# Nanobody mutations against a Chloroflexota thioesterase-like protein

The target is the fluoroacetyl-CoA-specific thioesterase-like domain-containing protein from Chloroflexota.

Target sequence: MLAKEFKIGELYSTTFTVTNDMTINRSGRQNAEVLSTPSLLNLMEMCTIEASDQYLNDEYTTVGYAVDKMRHLAPTLPGGTVKISATLTNVDNNKLTYSIEATEEGKNIGFAIHKRAIIPK

Starting nanobody, numbered sequentially along the chain: EVQLVESGGGLVQPGGSLTLSCAASGSTSGILFLAWYRQAPGKKRELVAGIVSFGETFYMDSVKGRFTISRDNAKNSVYLQMNSLRAEDTAVYYCAAKSIRQSPDPYWGQGTLVTVSS

All structures and binding outcomes here are computed predictions, and none comes from a laboratory measurement.

## Glu56Lys/Phe58Ile

In the binder's CDR2, Glu56 forms a salt bridge with target Lys69 and touches Ile113, while Phe58 rests against target Ile8, Gly9, Thr87 and Thr89. What does Glu56Lys/Phe58Ile do?

Result: The design ranks far lower than the starting nanobody, which remains the working design. No reliable binding arrangement emerges. Lysine may repel target Lys69 and isoleucine may cover less surface than the ring, but the two effects cannot be separated.

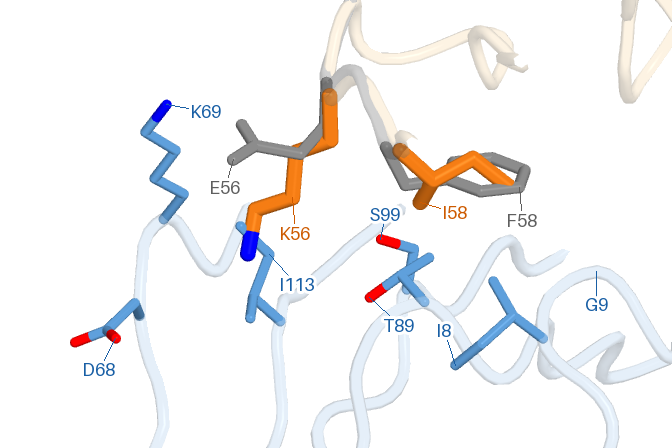
Glu56Lys/Phe58Ile is overlaid on the earlier pose, with old side chains in gray, new ones in orange and target residues, including Ile8, Lys69 and Thr89, in blue. Dashes in these pictures mark polar contacts in a single prediction; the text counts only contacts that most of the models share.

## Ile100Val/Ser103Thr

In CDR3, binder Ile100 makes a backbone hydrogen bond to target Lys83 and touches both that residue and target Thr103. Binder Ser103 has no lasting contact. How does Ile100Val/Ser103Thr fare?

Result: The pair is predicted to boost binding and enters the working design. Val100 keeps the hydrogen bond and the contact with target Thr103 but no longer packs against Lys83, while the binder's new threonine finds no steady partner. These contacts do not explain the gain, and neither mutation can be credited alone.

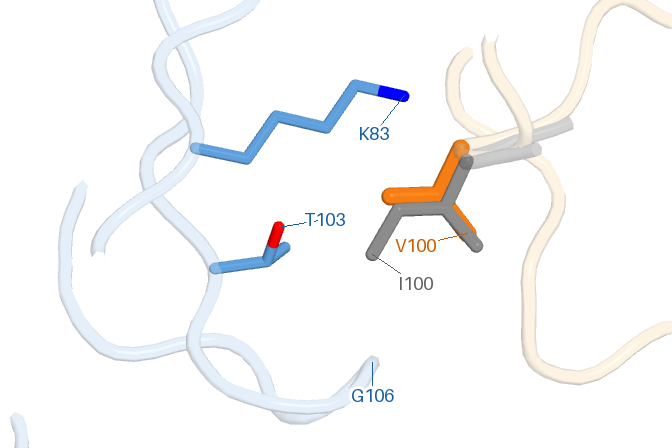
Ile100Val is shown beside target Lys83, Thr103 and Gly106.

## Phe58Leu

Binder Phe58 spans target Ile8, Gly9, Thr87 and Thr89. What happens when Phe58Leu makes this CDR2 side chain aliphatic?

Result: It underperforms the working design by a wide margin in silico and is dropped. The binder cannot be placed with confidence. Since leucine is also hydrophobic, the patch probably needs the breadth and flatness of the phenyl ring.

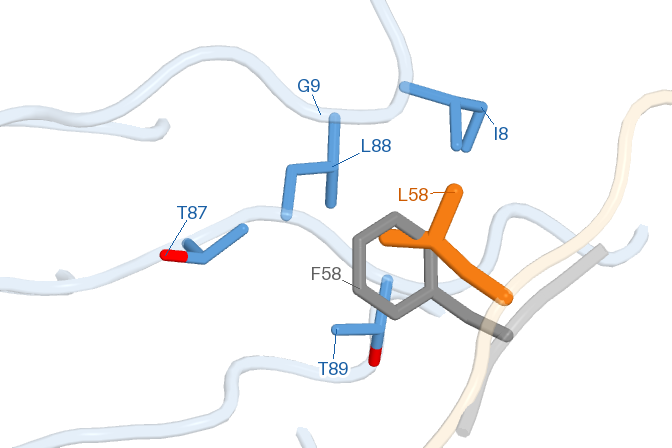
Phe58Leu appears with target Ile8, Gly9, Thr87 and Thr89.

## Phe54Trp

Phe54, in the binder's CDR2, lies against target strand residues Ser99, Glu101, Phe111 and Ile113. How does the larger aromatic of Phe54Trp compare?

Result: Predicted binding is greatly diminished, so Phe54 stays. The complex has no dependable modelled structure. Tryptophan's double ring may be too bulky for a site that accommodates phenylalanine.

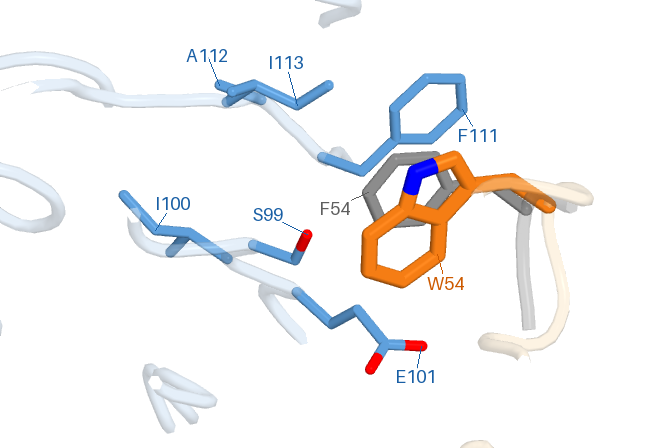
Phe54Trp is laid onto the earlier pose near target Ser99, Glu101, Phe111 and Ile113.

## Phe54Asp

What if Phe54Asp puts a short, acidic side chain where the binder's ring meets target Ser99, Glu101, Phe111 and Ile113?

Result: This design ranks far lower and is set aside, with no convincing placement on the target. Aspartate likely gives up hydrophobic packing with Phe111 and Ile113 while bringing a negative charge close to Glu101.

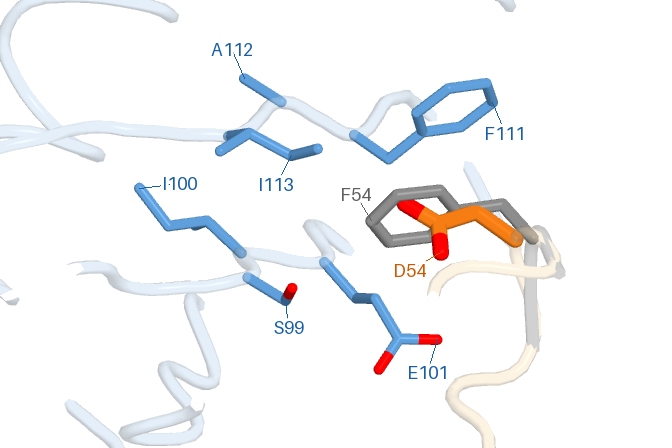
Phe54Asp is superimposed on the earlier pose among target Ser99, Glu101, Phe111 and Ile113.

## Phe58His/Lys98Phe

Binder Phe58 contacts target Ile8, Gly9, Thr87 and Thr89. Lys98, in CDR3, hydrogen bonds to the backbone of the same Gly9 and leans on target Leu11. What comes of Phe58His/Lys98Phe?

Result: Together they are predicted to diminish binding sharply, and neither is kept. The binder's position becomes uncertain. Histidine offers a smaller, more polar ring, and a phenylalanine side chain cannot donate lysine's hydrogen bond, so either or both could be responsible.

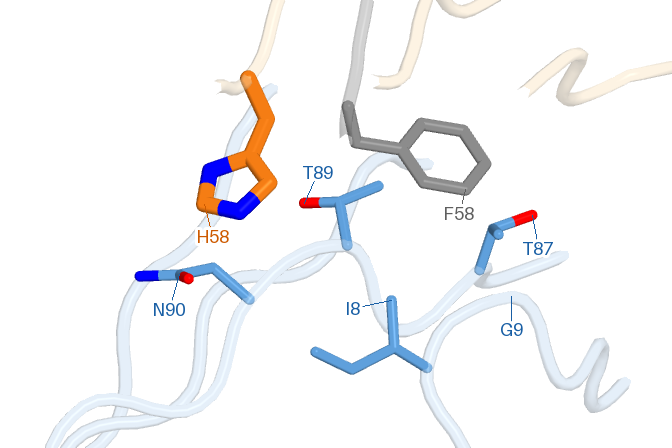
Phe58His is drawn with target Ile8, Gly9, Thr87, Thr89 and Asn90.

## Leu32Arg

Leu32, in the binder's CDR1, touches target Leu11, Ser85 and Glu101. What is the effect of adding length and positive charge with Leu32Arg?

Result: The design heavily underperforms in silico, so Leu32 remains. No trustworthy pose is found. Although arginine could in principle pair with Glu101, it may be too long and too costly to bury where a compact leucine fits.

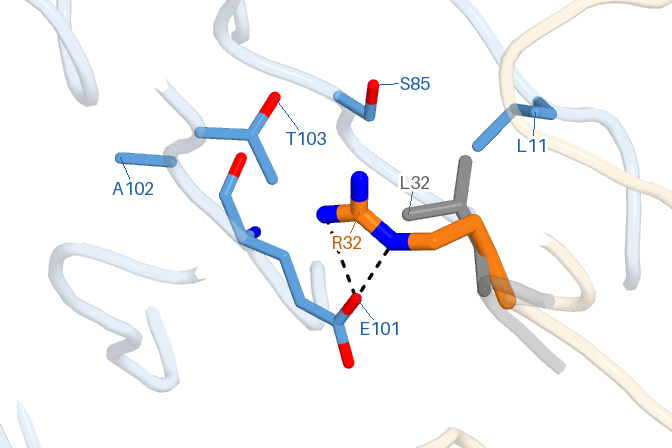
Leu32Arg is shown near target Leu11, Ser85, Glu101 and Thr103.

## Phe58Gly

Phe58Gly removes the binder side chain that covers target Ile8, Gly9, Thr87 and Thr89. Where does this design rank?

Result: It ranks far lower, leaving the working design unchanged. The prediction does not settle on a clear complex. Glycine presumably leaves the patch uncovered and may also loosen the CDR2 backbone.

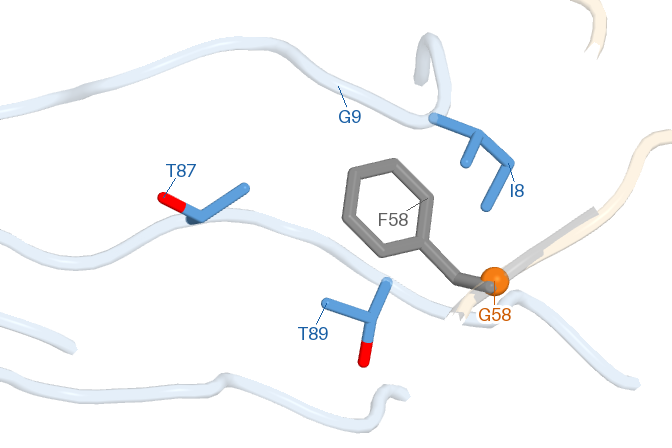
Phe58Gly is overlaid on the earlier pose with target Ile8, Gly9, Thr87 and Thr89.

## Pro104Asp

Binder Pro104 sits in CDR3 with no consistent target contact. What does exchanging its rigid ring for an acid, Pro104Asp, bring?

Result: The mutant outperforms the working design in silico and takes its place. Asp104 has no stable partner on the target either, so direct contacts do not account for the gain. A change in the loop's shape or charge is one possibility.

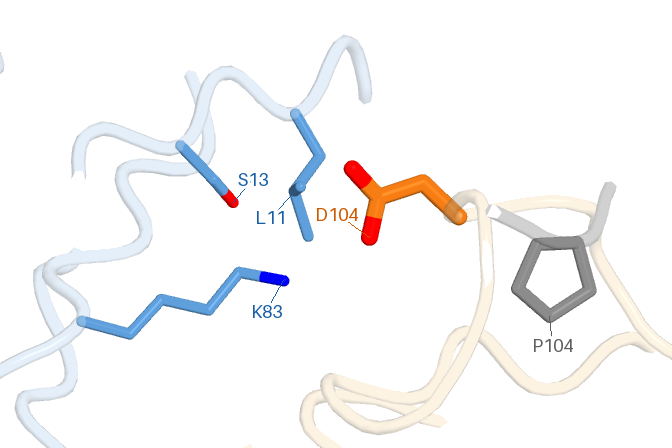
Pro104Asp is shown with the old binder laid onto the new pose, near target Leu11, Ser13 and Lys83.

## Ser53Gly

In CDR2, binder Ser53 hydrogen bonds to target Glu101 through both its backbone and its side chain. How does Ser53Gly fare?

Result: It is predicted to diminish binding greatly and is not carried forward. The backbone bond survives, but the side-chain bond disappears, as does a contact between binder Phe33 and target Leu11. The serine hydroxyl probably helps fix the loop against Glu101.

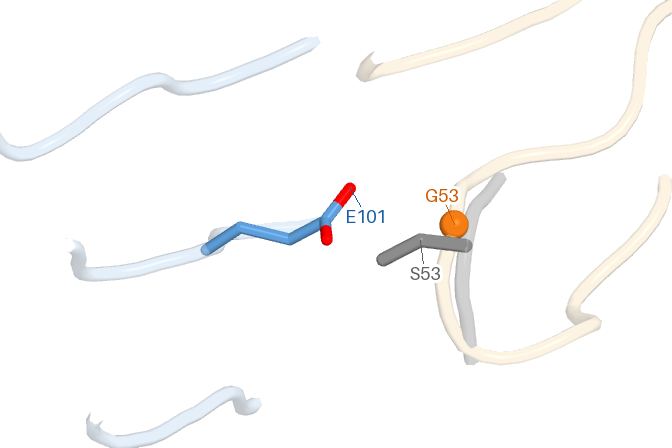
Ser53Gly appears next to target Glu101.

## Val52Ala/Asp104Phe

Binder Val52, in CDR2, rests on target Ser99, while Asp104, in CDR3, has no regular contact. What follows from Val52Ala/Asp104Phe?

Result: The double mutant ranks far lower, so Val52 and Asp104 stay. There is no reliable pose to inspect. Alanine may leave a gap over Ser99, or an exposed phenylalanine may disturb CDR3, and this design cannot distinguish the two.

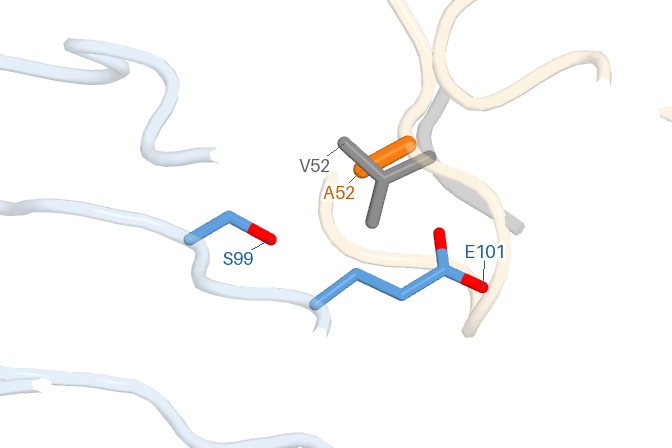
Val52Ala is drawn beside target Ser99 and Glu101.

## Glu56Thr

Binder Glu56 pairs its charge with target Lys69 and lies against Ile113. What happens with the shorter, neutral side chain of Glu56Thr?

Result: In silico it underperforms severely, and Glu56 is retained. Thr56 touches target Thr89 in place of both former partners, and the binder's framework Lys64 loses its hydrogen bond to target Asn90. The salt bridge likely helps anchor CDR2, which also fits the outcome of the earlier design containing Glu56Lys.

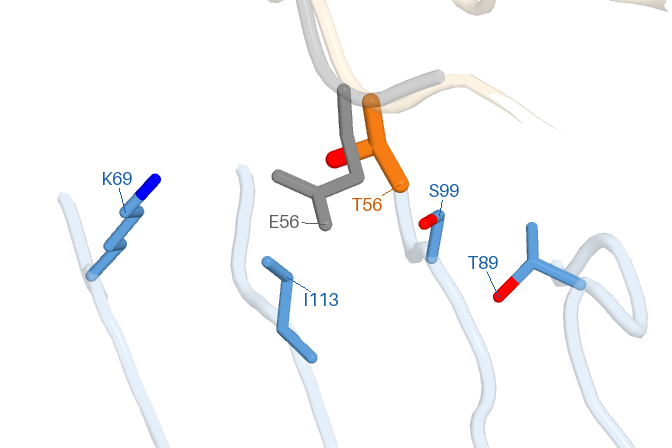
Glu56Thr is shown among target Lys69, Thr89, Ser99 and Ile113.

## Leu32Arg with Asp104 present

In the working design, which now carries Asp104, binder Leu32 contacts target Leu11 and Glu101. How does Leu32Arg behave in this background?

Result: Once again it ranks far lower and is discarded, with no well-defined binding arrangement. The repeat suggests that arginine's size or charge suits this CDR1 position poorly, whether residue 104 is proline or aspartate.

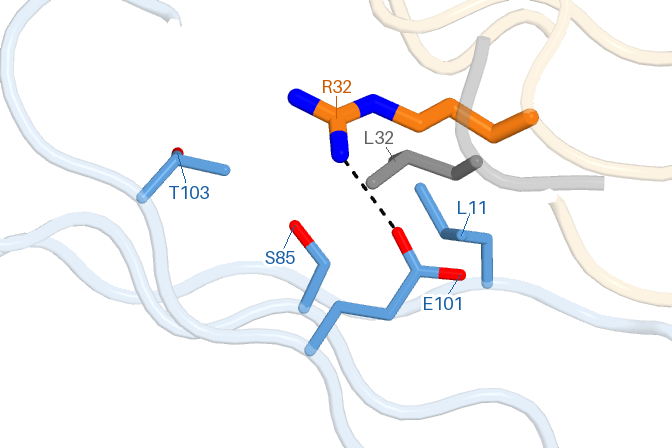
Leu32Arg appears with target Leu11, Ser85, Glu101 and Thr103.

## Phe33Val

Phe33, in the binder's CDR1, sits against target Leu11 and Thr87. What does the smaller, branched side chain of Phe33Val do?

Result: The mutation is predicted to boost binding and joins the working design. Val33 only grazes target Leu11, Thr87 and Glu101, and binder Leu32 loses its contact with Leu11. Reduced contact does not itself explain the gain, though removing a bulky ring might let neighbouring residues settle more comfortably.

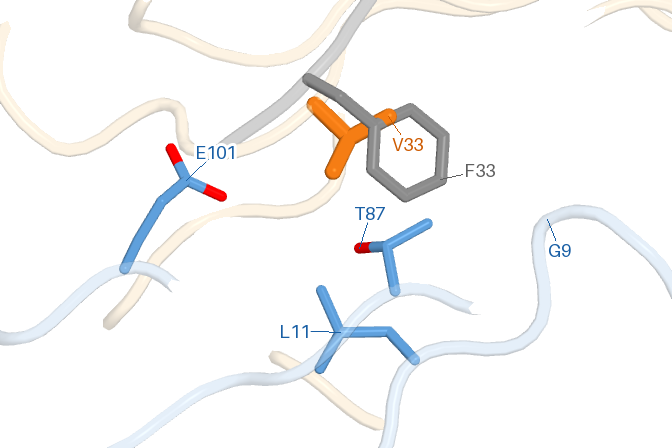
Phe33Val is drawn near target Gly9, Leu11, Thr87 and Glu101.

## Phe58Thr

What if Phe58Thr places a small, polar side chain where the binder's ring meets target Ile8, Gly9, Thr87 and Thr89?

Result: The design underperforms markedly in silico, and Phe58 stays. Its placement on the target is unresolved. Like the other replacements tried here, threonine probably cannot supply a broad, nonpolar face.

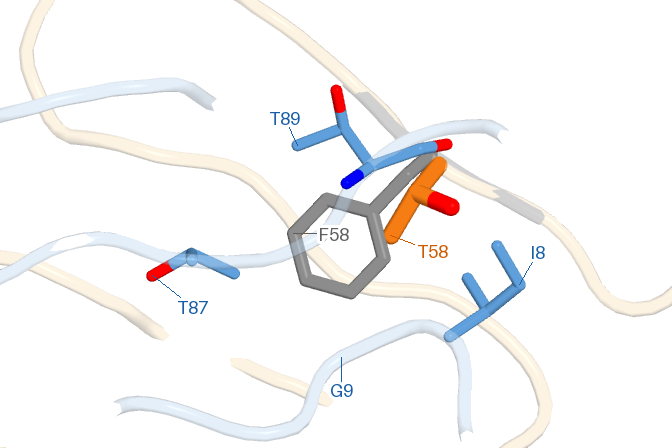
Phe58Thr is laid onto the earlier pose beside target Ile8, Gly9, Thr87 and Thr89.

## Phe54Thr

Binder Phe54 still contacts target Ser99, Glu101, Phe111 and Ile113. How does Phe54Thr compare?

Result: It ranks far lower than the working design and is not adopted. Thr54 reaches only Phe111. Binder Ser53 loses its backbone bond to target Glu101, and binder Glu56 its salt bridge with Lys69, although binder Leu32 and Val52 gain contacts with target Leu11 and Thr87, respectively. The phenyl ring seems both to fill its own site and to position the polar contacts around it.

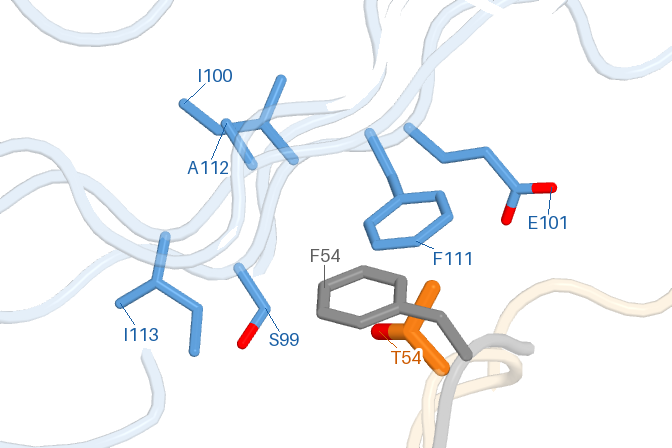
Phe54Thr is shown with target Ser99, Glu101, Phe111 and Ile113.

## Which design ranks highest overall?

The best design carries Phe33Val/Ile100Val/Ser103Thr/Pro104Asp. It ranks far higher than the starting nanobody, and its interface is predicted with confidence.

Final sequence: EVQLVESGGGLVQPGGSLTLSCAASGSTSGILVLAWYRQAPGKKRELVAGIVSFGETFYMDSVKGRFTISRDNAKNSVYLQMNSLRAEDTAVYYCAAKSVRQTDDPYWGQGTLVTVSS

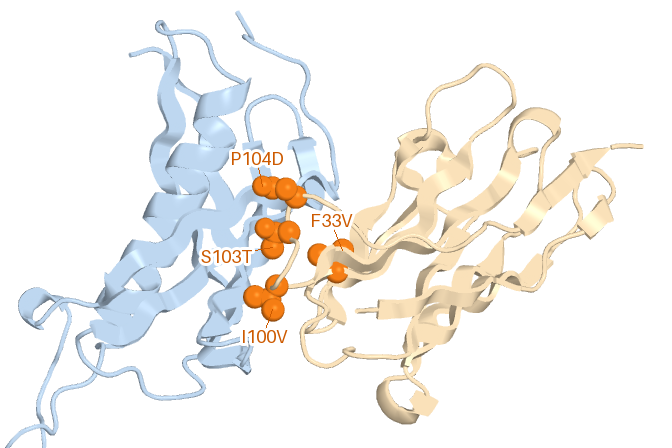
The whole final complex shows the target in pale blue and the binder in pale orange, with side chains that differ from the start as orange spheres.

## What does this target want from a binder?

The predictions favor an interface carried by CDR2 across a target surface made mostly of strands. They prefer phenylalanine at binder position 54, against target Ser99, Glu101, Phe111 and Ile113, and at 58, over target Ile8, Gly9, Thr87 and Thr89. Alongside these rings, they favor serine at 53 to hydrogen bond with target Glu101 and glutamate at 56 to pair with target Lys69.

In CDR1, leucine is preferred to arginine at 32, and valine to phenylalanine at 33. In CDR3, aspartate ranks above proline at 104, and Val100 and Thr103 are favored as a pair. In the final model, the valine's backbone bonds to target Lys83 and the threonine touches target Leu11. Binder Leu47, Val52 and Lys98 also contact the target, but no design tests them individually.

The predictions argue against shrinking, enlarging or charging the side chain at 54, putting smaller or more polar residues at 58, removing the hydroxyl at 53 or the acid at 56, and placing arginine at 32.